The starting design is a 79-residue helical minibinder that lays its second and third helices against its target, a ribosomal protein eL8/eL30/eS12/Gadd45 domain-containing protein.

Target sequence: MGKIKHESDSIKQESGDTSVKGETVDELSYEEKVANCNEISKPMASKKLAKKCYKLVKKAMKQKSFARCGLKDVQKRIRKGETGIVVFAGDIWPLEIMCHLPIVCEDKDIPYVYVPSRKDLGAAMGVKRGCLTVLIRPHDEYKDSYSELHEEIKHLGVAL

Starting design: QSIEEIKRLFKKFDGYYAIYGRHFFEYFKQNAKSEDEKKEMLRIFLRILKRNRKIKIKNEKDEEILEEIIRLIEYKLSQ

Here is the predicted structure of the unmutated complex.
Amino acid sequence: MGKIKHESDSIKQESGDTSVKGETVDELSYEEKVANCNEISKPMASKKLAKKCYKLVKKAMKQKSFARCGLKDVQKRIRKGETGIVVFAGDIWPLEIMCHLPIVCEDKDIPYVYVPSRKDLGAAMGVKRGCLTVLIRPHDEYKDSYSELHEEIKHLGVAL
Amino acid sequence: QSIEEIKRLFKKFDGYYAIYGRHFFEYFKQNAKSEDEKKEMLRIFLRILKRNRKIKIKNEKDEEILEEIIRLIEYKLSQ
């Protein structure tokens, strides 16, 4: 039996009402957040790539529903033929609730990437409870940022 | 076909790959009817397995099963 050993309370966190503003209120480093992710959460975004994802999500939210949060809503939109970029949170447990979505994304040729924290992803969406999955839809208002991110994520995979 | 052979190997897992296997075969059953569609589904599965190949595995048996599954998929796709 392995127990995780930490000295867990070296820093008391201050109260913050900033999670809905897209700011991180998490006391963990990026690397610590990645370590808490499930083992199938690949490809995992670098810190820099995750910031690009959050910025694009915020831009898409300004365009009335061009960023969509929610496992069932994202799945429904993909089944209807919508395209975009999919961002998953990697700290989801149990795996059964979402492990089918990478299969759907690959089948529909939709680029996808994991970020390490559903709370950080939710903050980008303005959702206090966190967000497991986001579909970012293409829009002219952010098409350059979208196209750049789309190509970067598309090339994260392993070629067959 | 060799799909049943791959499915049999997945029944040997108890962990994350068993979960993936169940979801994959349900998706495969519903979405791949022609031989071209079956090959495309296998390419998808191979890509996912290779991305997750470095999953922390608690025993060598599960690692060997995963590598055998990858080899079988690669062989099937080379046909």
């Amino acid at each position: 039996m392995g127990k995780i050993k930490h000295e867990s309370d070296s820093i008391k966190q201050e109260s913050g009402d900033t999670s809905v503003k897209g700011e991180t209120v998490d006391e963990l480093s990026y690397e610590e957040k990645v370590a808490n992710c499930n083992e199938i959460s690949k490809p995992m975004a670098s810190k820099k790539l995750a910031k690009k994802c959050y910025k694009l999500v915020k831009k898409a939210m300004k365009q009335k529903s061009f960023a969509r949060c929610g496992l069932k809503d994202v799945q429904k939109r993909i089944r209807k033929g919508e395209t975009g970029i999919v961002v998953f949170a990697g700290d989801i447990w149990p795996l059964e609730i979402m492990c089918h979505l990478p299969i759907v994304c690959e089948d529909k040729d939709i680029p996808y990437v994991y970020v390490p924290s559903r709370k950080d992803l939710g903050a980008a969406m303005g959702v206090k409870r966190g967000c497991l999955t986001v579909l970012i839809r293409p829009h002219d208002e952010y098409k350059d940022s979208y196209s750049e991110l789309h190509e970067e994520i598309k090339h994260l995979g392993v070629a067959l | 076909q060799s799909i049943e052979e791959i499915k049999r190997l997945f029944k040997k897992f108890d962990g994350y790959y068993a979960i993936y296997g169940r979801h994959f075969f349900e998706y495969f059953k519903q979405n791949a009817k022609s031989e071209d569609e079956k090959k495309e589904m296998l390419r998808i599965f191979l890509r996912i397995l290779k991305r997750n190949r470095k999953i922390k595995i608690k025993n060598e048996k599960d690692e060997e099963i995963l590598e055998e599954i990858i080899r079988l998929i690669e062989y099937k796709l080379s046909q």

Along the binder's helix 2, Tyr16, Tyr20, His23, Phe24 and Tyr27 cover a largely nonpolar stretch of the target that includes Ile40, Leu95, Cys99, Ile103 and Val104. Helix 3 runs past the target's acidic Glu106 and Asp107, with binder Arg51 forming a salt bridge to Glu106. All structures and binding outcomes here come from computer prediction, and none has been measured.

Is it true that E40K would leave binding to the target unaffected? No, predicted binding rises. Binder Glu40, on helix 3, has no lasting partner, whereas lysine forms a salt bridge with the target's Asp107 and a hydrogen bond to its backbone. A positive charge probably suits this acidic edge better than a negative one. The mutation is carried forward.

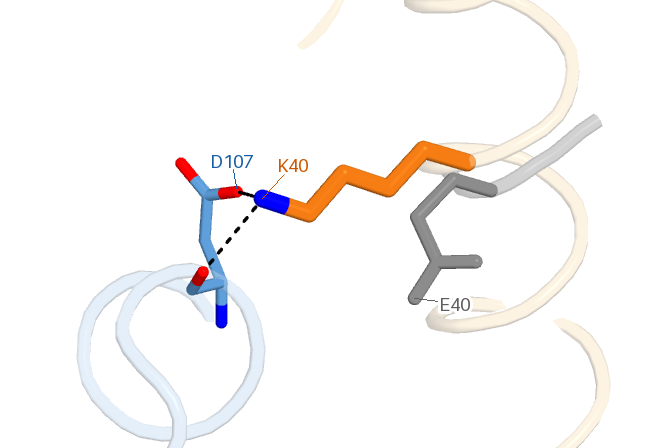
E40K is shown beside target Asp107, with the old side chain in gray, the new one in orange and the target residue in blue. In every panel, a dashed line is a polar contact in that particular model; the description keeps to bonds found in a majority of the models.

If the I48F+K56L variant were made, would it lose grip on the target? No, its modelled grip tightens greatly. On helix 3, position 48 trades contact with target Glu106 for target Ile40, a plausible hydrophobic partner for a phenyl ring. Binder Lys56 only grazes target Lys42, and leucine there makes no persistent contact. Elsewhere, binder Tyr17 gains the target's Glu39 and Ile40, while binder Lys40 loses its salt bridge. Both mutations are kept, and neither can be credited alone.

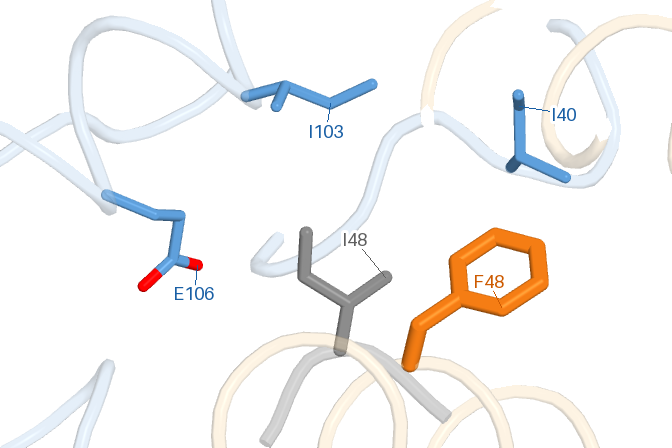
I48F is shown with target Ile40, Ile103 and Glu106.

Is I55T likely to be harmful to binding? No, it is predicted to be beneficial. Ile55, on the binder's helix 3, rests against target Glu39, while threonine hydrogen-bonds to target Lys42, suggesting that a small polar group fits this charged loop. Binder Arg43 and Leu46 also gain contact with Leu160 in the target's tail, and binder Lys50 with Val158 nearby. I55T joins the best design so far.

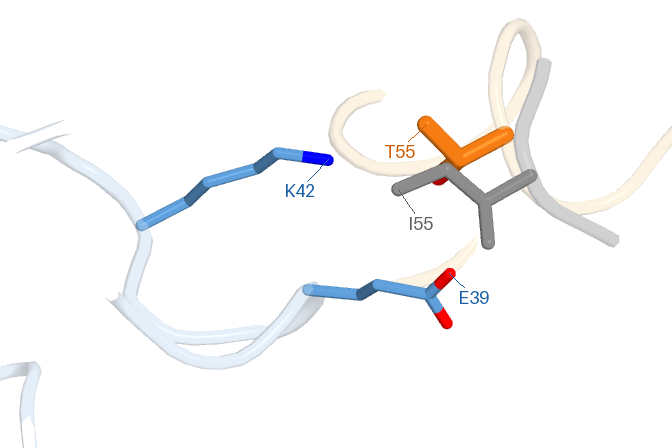
I55T is shown with target Glu39 and Lys42.

How, does K40E+M41K change binding to the target? It severely erodes predicted binding. In the best design so far, binder Lys40 and Met41 both touch target Asp107, and the lysine forms a salt bridge with target Asp109. The variant cannot be placed reliably, so its contacts are unknown. Returning a negative charge to this acidic patch may contribute, but so may losing the methionine. The pair is dropped.

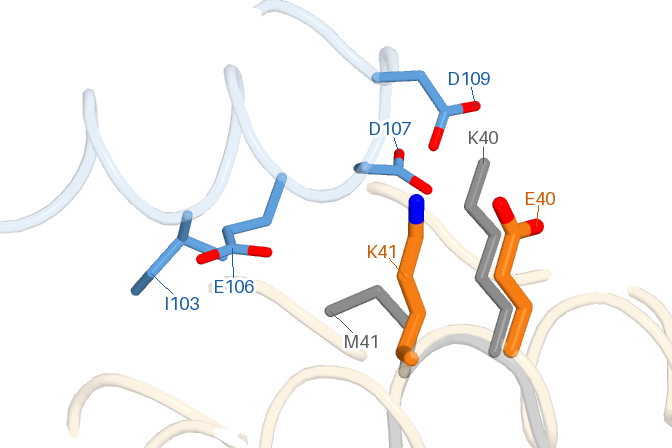
K40E+M41K is laid onto the earlier design's pose, near target Ile103, Glu106, Asp107 and Asp109.

Does Y16F+Y20L help or hurt? It hurts badly in the prediction and is not kept. The binder shifts, and Phe16 on helix 2 loses the tyrosine's contact with target Trp93 while gaining Glu96 and Cys99. Binder Tyr20 spans target Ile40, Cys99 and Ile103, but leucine reaches only Cys99. Poorer coverage of this nonpolar surface is a plausible cause, though the trial does not separate the mutations.

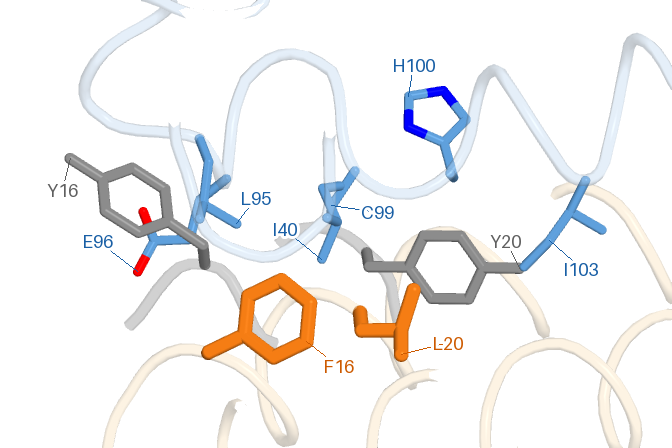
Y16F+Y20L is shown with the old binder laid onto the new pose, among target Ile40, Leu95, Glu96, Cys99, His100 and Ile103.

Is it true that Y16F+N52Y would leave binding unaffected? No, computed binding drops sharply. The pose shifts again, and binder Phe16 exchanges target Trp93 for Cys99. On helix 3, Asn52 hydrogen-bonds to target Lys42, whereas the bulkier tyrosine leans on target Ile40. Either mutation could be disturbing the fit, and both are set aside.

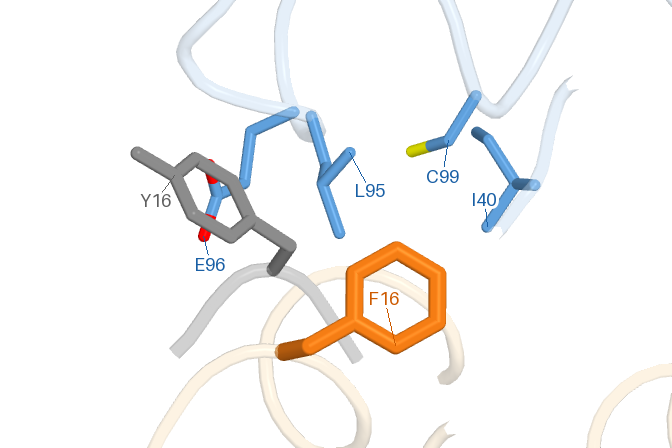
Y16F is shown with the old binder laid onto the new pose, beside target Ile40, Leu95, Glu96 and Cys99.

If the Y20L+N52Y variant were made, would it lose grip on the target? Yes, its grip is expected to loosen greatly. Binder Leu20 merely brushes target Ile103, giving up the tyrosine's broad coverage. Binder Tyr52 replaces the hydrogen bond to target Lys42 with one to the backbone of target Ile40, and lies against both residues. These new contacts apparently cannot offset what is lost, so the variant is discarded. Since every pairing of Y16F, Y20L and N52Y fares poorly, no one mutation explains all three results.

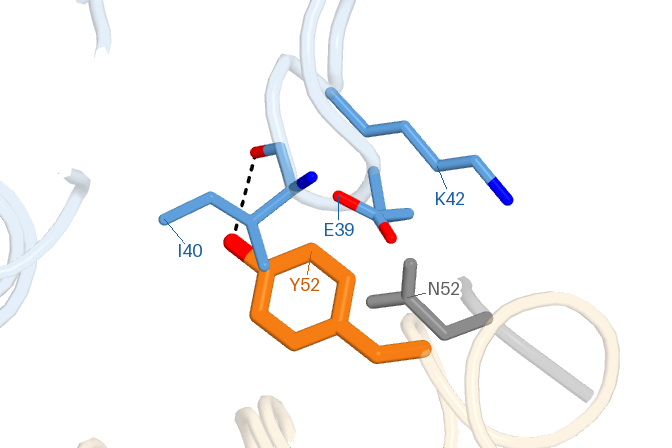
N52Y is shown with target Glu39, Ile40 and Lys42.

Is Q30E likely to be harmful to binding? No, it is predicted to be roughly neutral. Neither glutamine nor glutamate at this helix 2 position keeps in touch with the target, which probably explains why the added charge matters little. The binder retains Gln30.

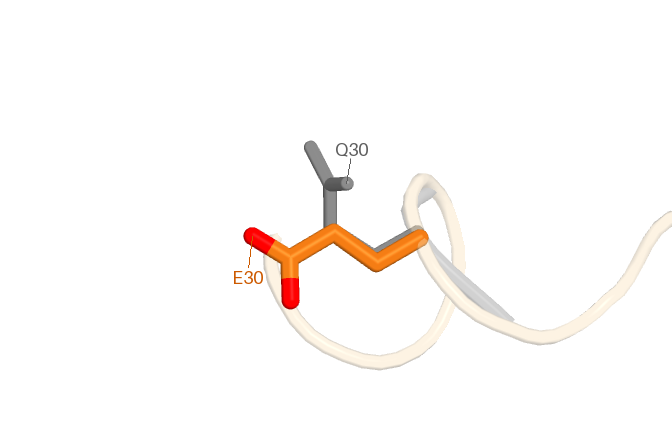
Q30E is shown with no target residue close enough to draw.

How does F13M+D36E change binding to the target? It strongly erodes modelled binding and is rejected. Binder positions 13, in a loop, and 36, on helix 3, have no stable target contact before or after. Elsewhere, binder Tyr17 loses target Ile40, and binder Arg43 and Leu46 lose target Leu160, although binder Arg51 gains a hydrogen bond to the backbone of target Gly157. Contacts at the mutated sites do not explain the result.

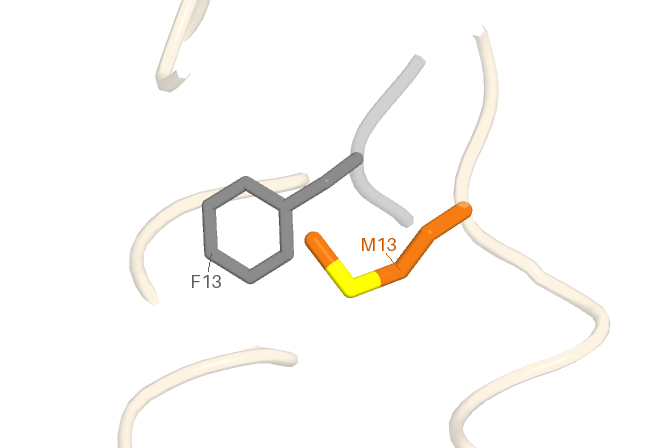
F13M is shown with no target residue near enough to include.

Does K61E help or hurt? Neither, as predicted binding stays about the same. Position 61 sits on the binder's helix 4, where neither side chain engages the target. The charge reversal seems too far from the interface to matter, and it is not adopted.

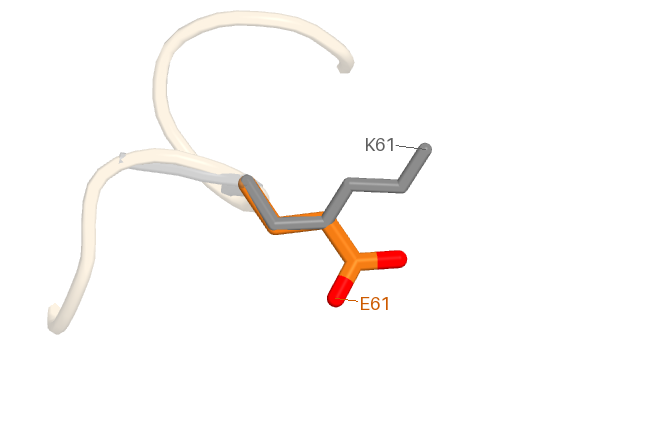
K61E is shown with no target residue within drawing range.

Is it true that Y16H would leave binding unaffected? Yes, computed binding is essentially unaffected. Binder Tyr16 lies against target Ile40, Trp93 and Leu95. Histidine keeps the latter two, adds target Asn38 and Glu39, and hydrogen-bonds to the Glu39 backbone. The smaller ring may make up in polar contact what it gives away in hydrophobic contact. With no clear gain, Tyr16 stays.

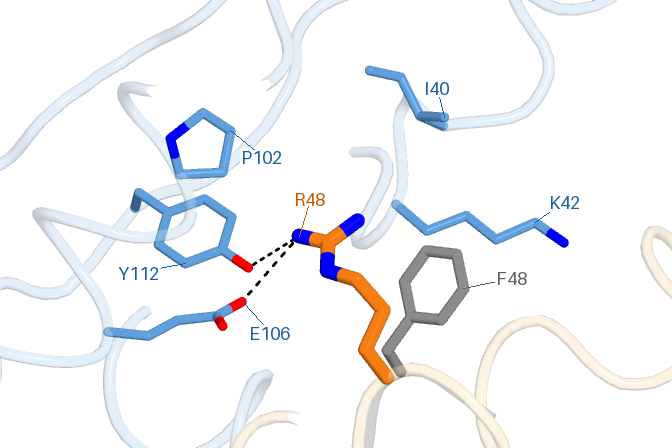
F48R is shown with target Ile40, Lys42, Pro102, Glu106 and Tyr112.

That pairing needs a correction: F48R is tried before Y16H, and both are made from the same best design so far. If the F48R variant were made, would it lose grip on the target? Yes, its predicted grip loosens greatly, so Phe48 stays. Arginine gives up the ring's contact with target Ile40 for a salt bridge to target Glu106 and a hydrogen bond to target Tyr112. Meanwhile binder Arg47 loses its own bridge to Glu106, and binder Arg43 and Leu46 leave target Leu160. The new charge appears to displace an existing interaction while sacrificing a hydrophobic one, a much poorer exchange than the one Y16H makes.

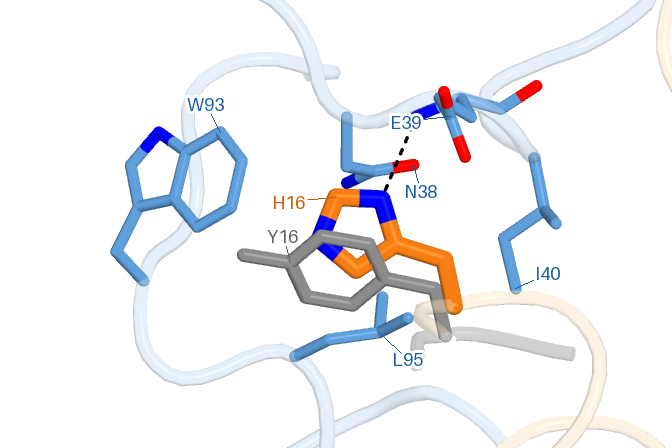
Y16H is shown with target Asn38, Glu39, Ile40, Trp93 and Leu95.

Is Y17H likely to be harmful to binding? No, it is expected to be about neutral. Histidine at this helix 2 position preserves the tyrosine's contact with target Ile40 and also touches target Glu39. Either ring seems adequate here, and the binder keeps Tyr17.

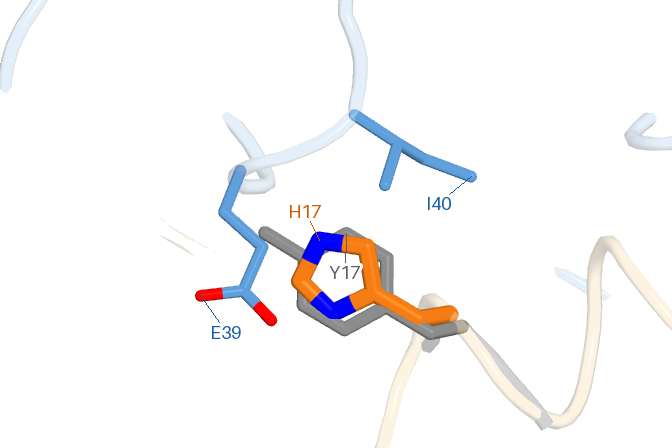
Y17H is shown with target Glu39 and Ile40.

How does Y20H change binding to the target? It erodes predicted binding by a wide margin and is not kept. Histidine holds on to target Cys99 but loses Ile40 and Ile103, and binder Arg43, Leu46 and Lys50 come away from the target's tail. This trial isolates position 20. Together with the leucine variants, it suggests that the site needs a large aromatic ring to reach between the target's isoleucines.

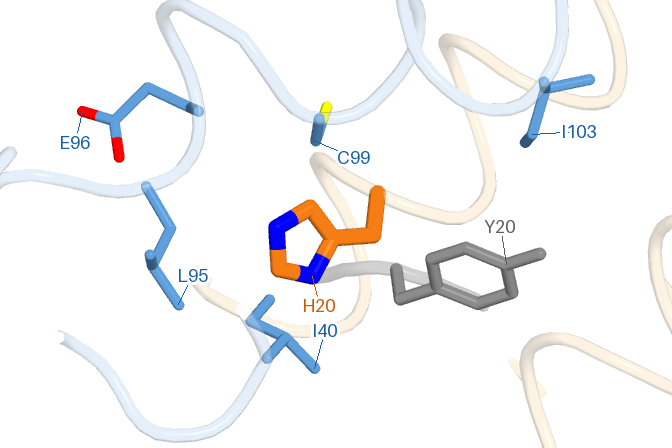
Y20H is shown with target Ile40, Leu95, Glu96, Cys99 and Ile103.

Does K50L help or hurt? Neither, with modelled binding little changed. Lysine and leucine at this helix 3 position both rest on target Val158, so the contact probably depends on the side chain's carbon atoms more than on its charge. Lys50 remains in the binder.

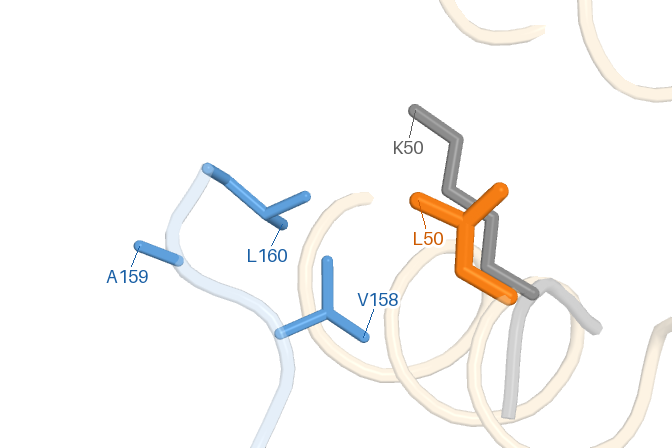
K50L is shown with target Val158, Ala159 and Leu160.

Is it true that Y27F would leave binding unaffected? No, predicted binding drops. Phenylalanine on helix 2 still meets target Ile103, Val104 and Asp107, but cannot make the tyrosine's hydrogen bond to Asp107. Because the ring contacts survive, the missing hydroxyl is the likely cause. Tyr27 is retained.

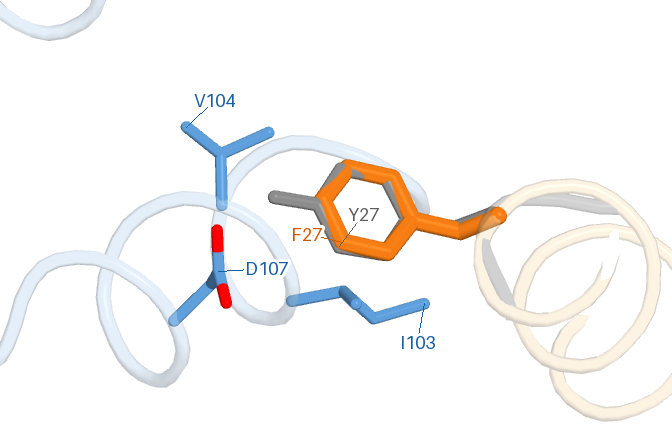
Y27F is shown with target Ile103, Val104 and Asp107.

The best design overall carries E40K+I48F+I55T+K56L. It is predicted to bind far better than the starting design, and its interface is modelled with confidence.

Final design: QSIEEIKRLFKKFDGYYAIYGRHFFEYFKQNAKSEDEKKKMLRIFLRFLKRNRKTLIKNEKDEEILEEIIRLIEYKLSQ

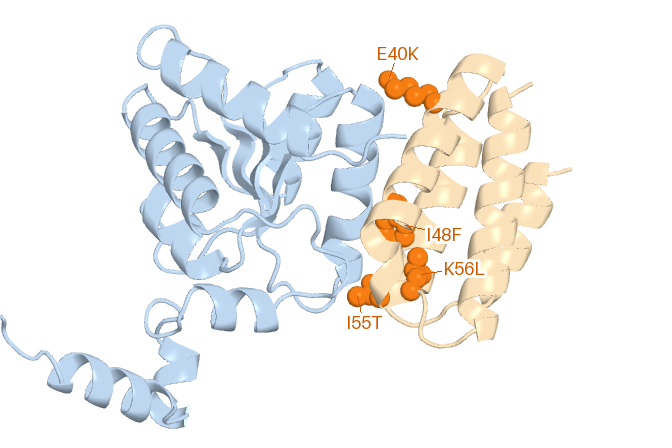
The whole final complex is shown with the target in pale blue, the binder in pale orange and the side chains that differ from the start as orange spheres.

Against this target, the predictions favor an aromatic face on the binder's helix 2. Position 20 does best with tyrosine, spanning target Ile40, Cys99 and Ile103, and position 27 with a tyrosine whose hydroxyl reaches target Asp107. Positions 16 and 17 are more forgiving, each accepting tyrosine or histidine.

On helix 3, they favor positive side chains facing the target's acids: Lys40 by target Asp107 and Asp109, and Arg47 and Arg51 by target Glu106. They also favor phenylalanine at 48 against target Ile40, and threonine at 55 to hydrogen-bond with target Lys42, as binder Asn52 also does. Contact with the target's tail at Leu160 tends to accompany stronger predicted binding, though it may be a sign of a good fit more than a cause.

The predictions argue against a smaller side chain at binder position 20, arginine at 48, removing the hydroxyl at 27 and an acid at 40. Charge changes at positions 30 and 61 offer no clear benefit, while F13M+D36E warns that mutations outside the interface can still be costly.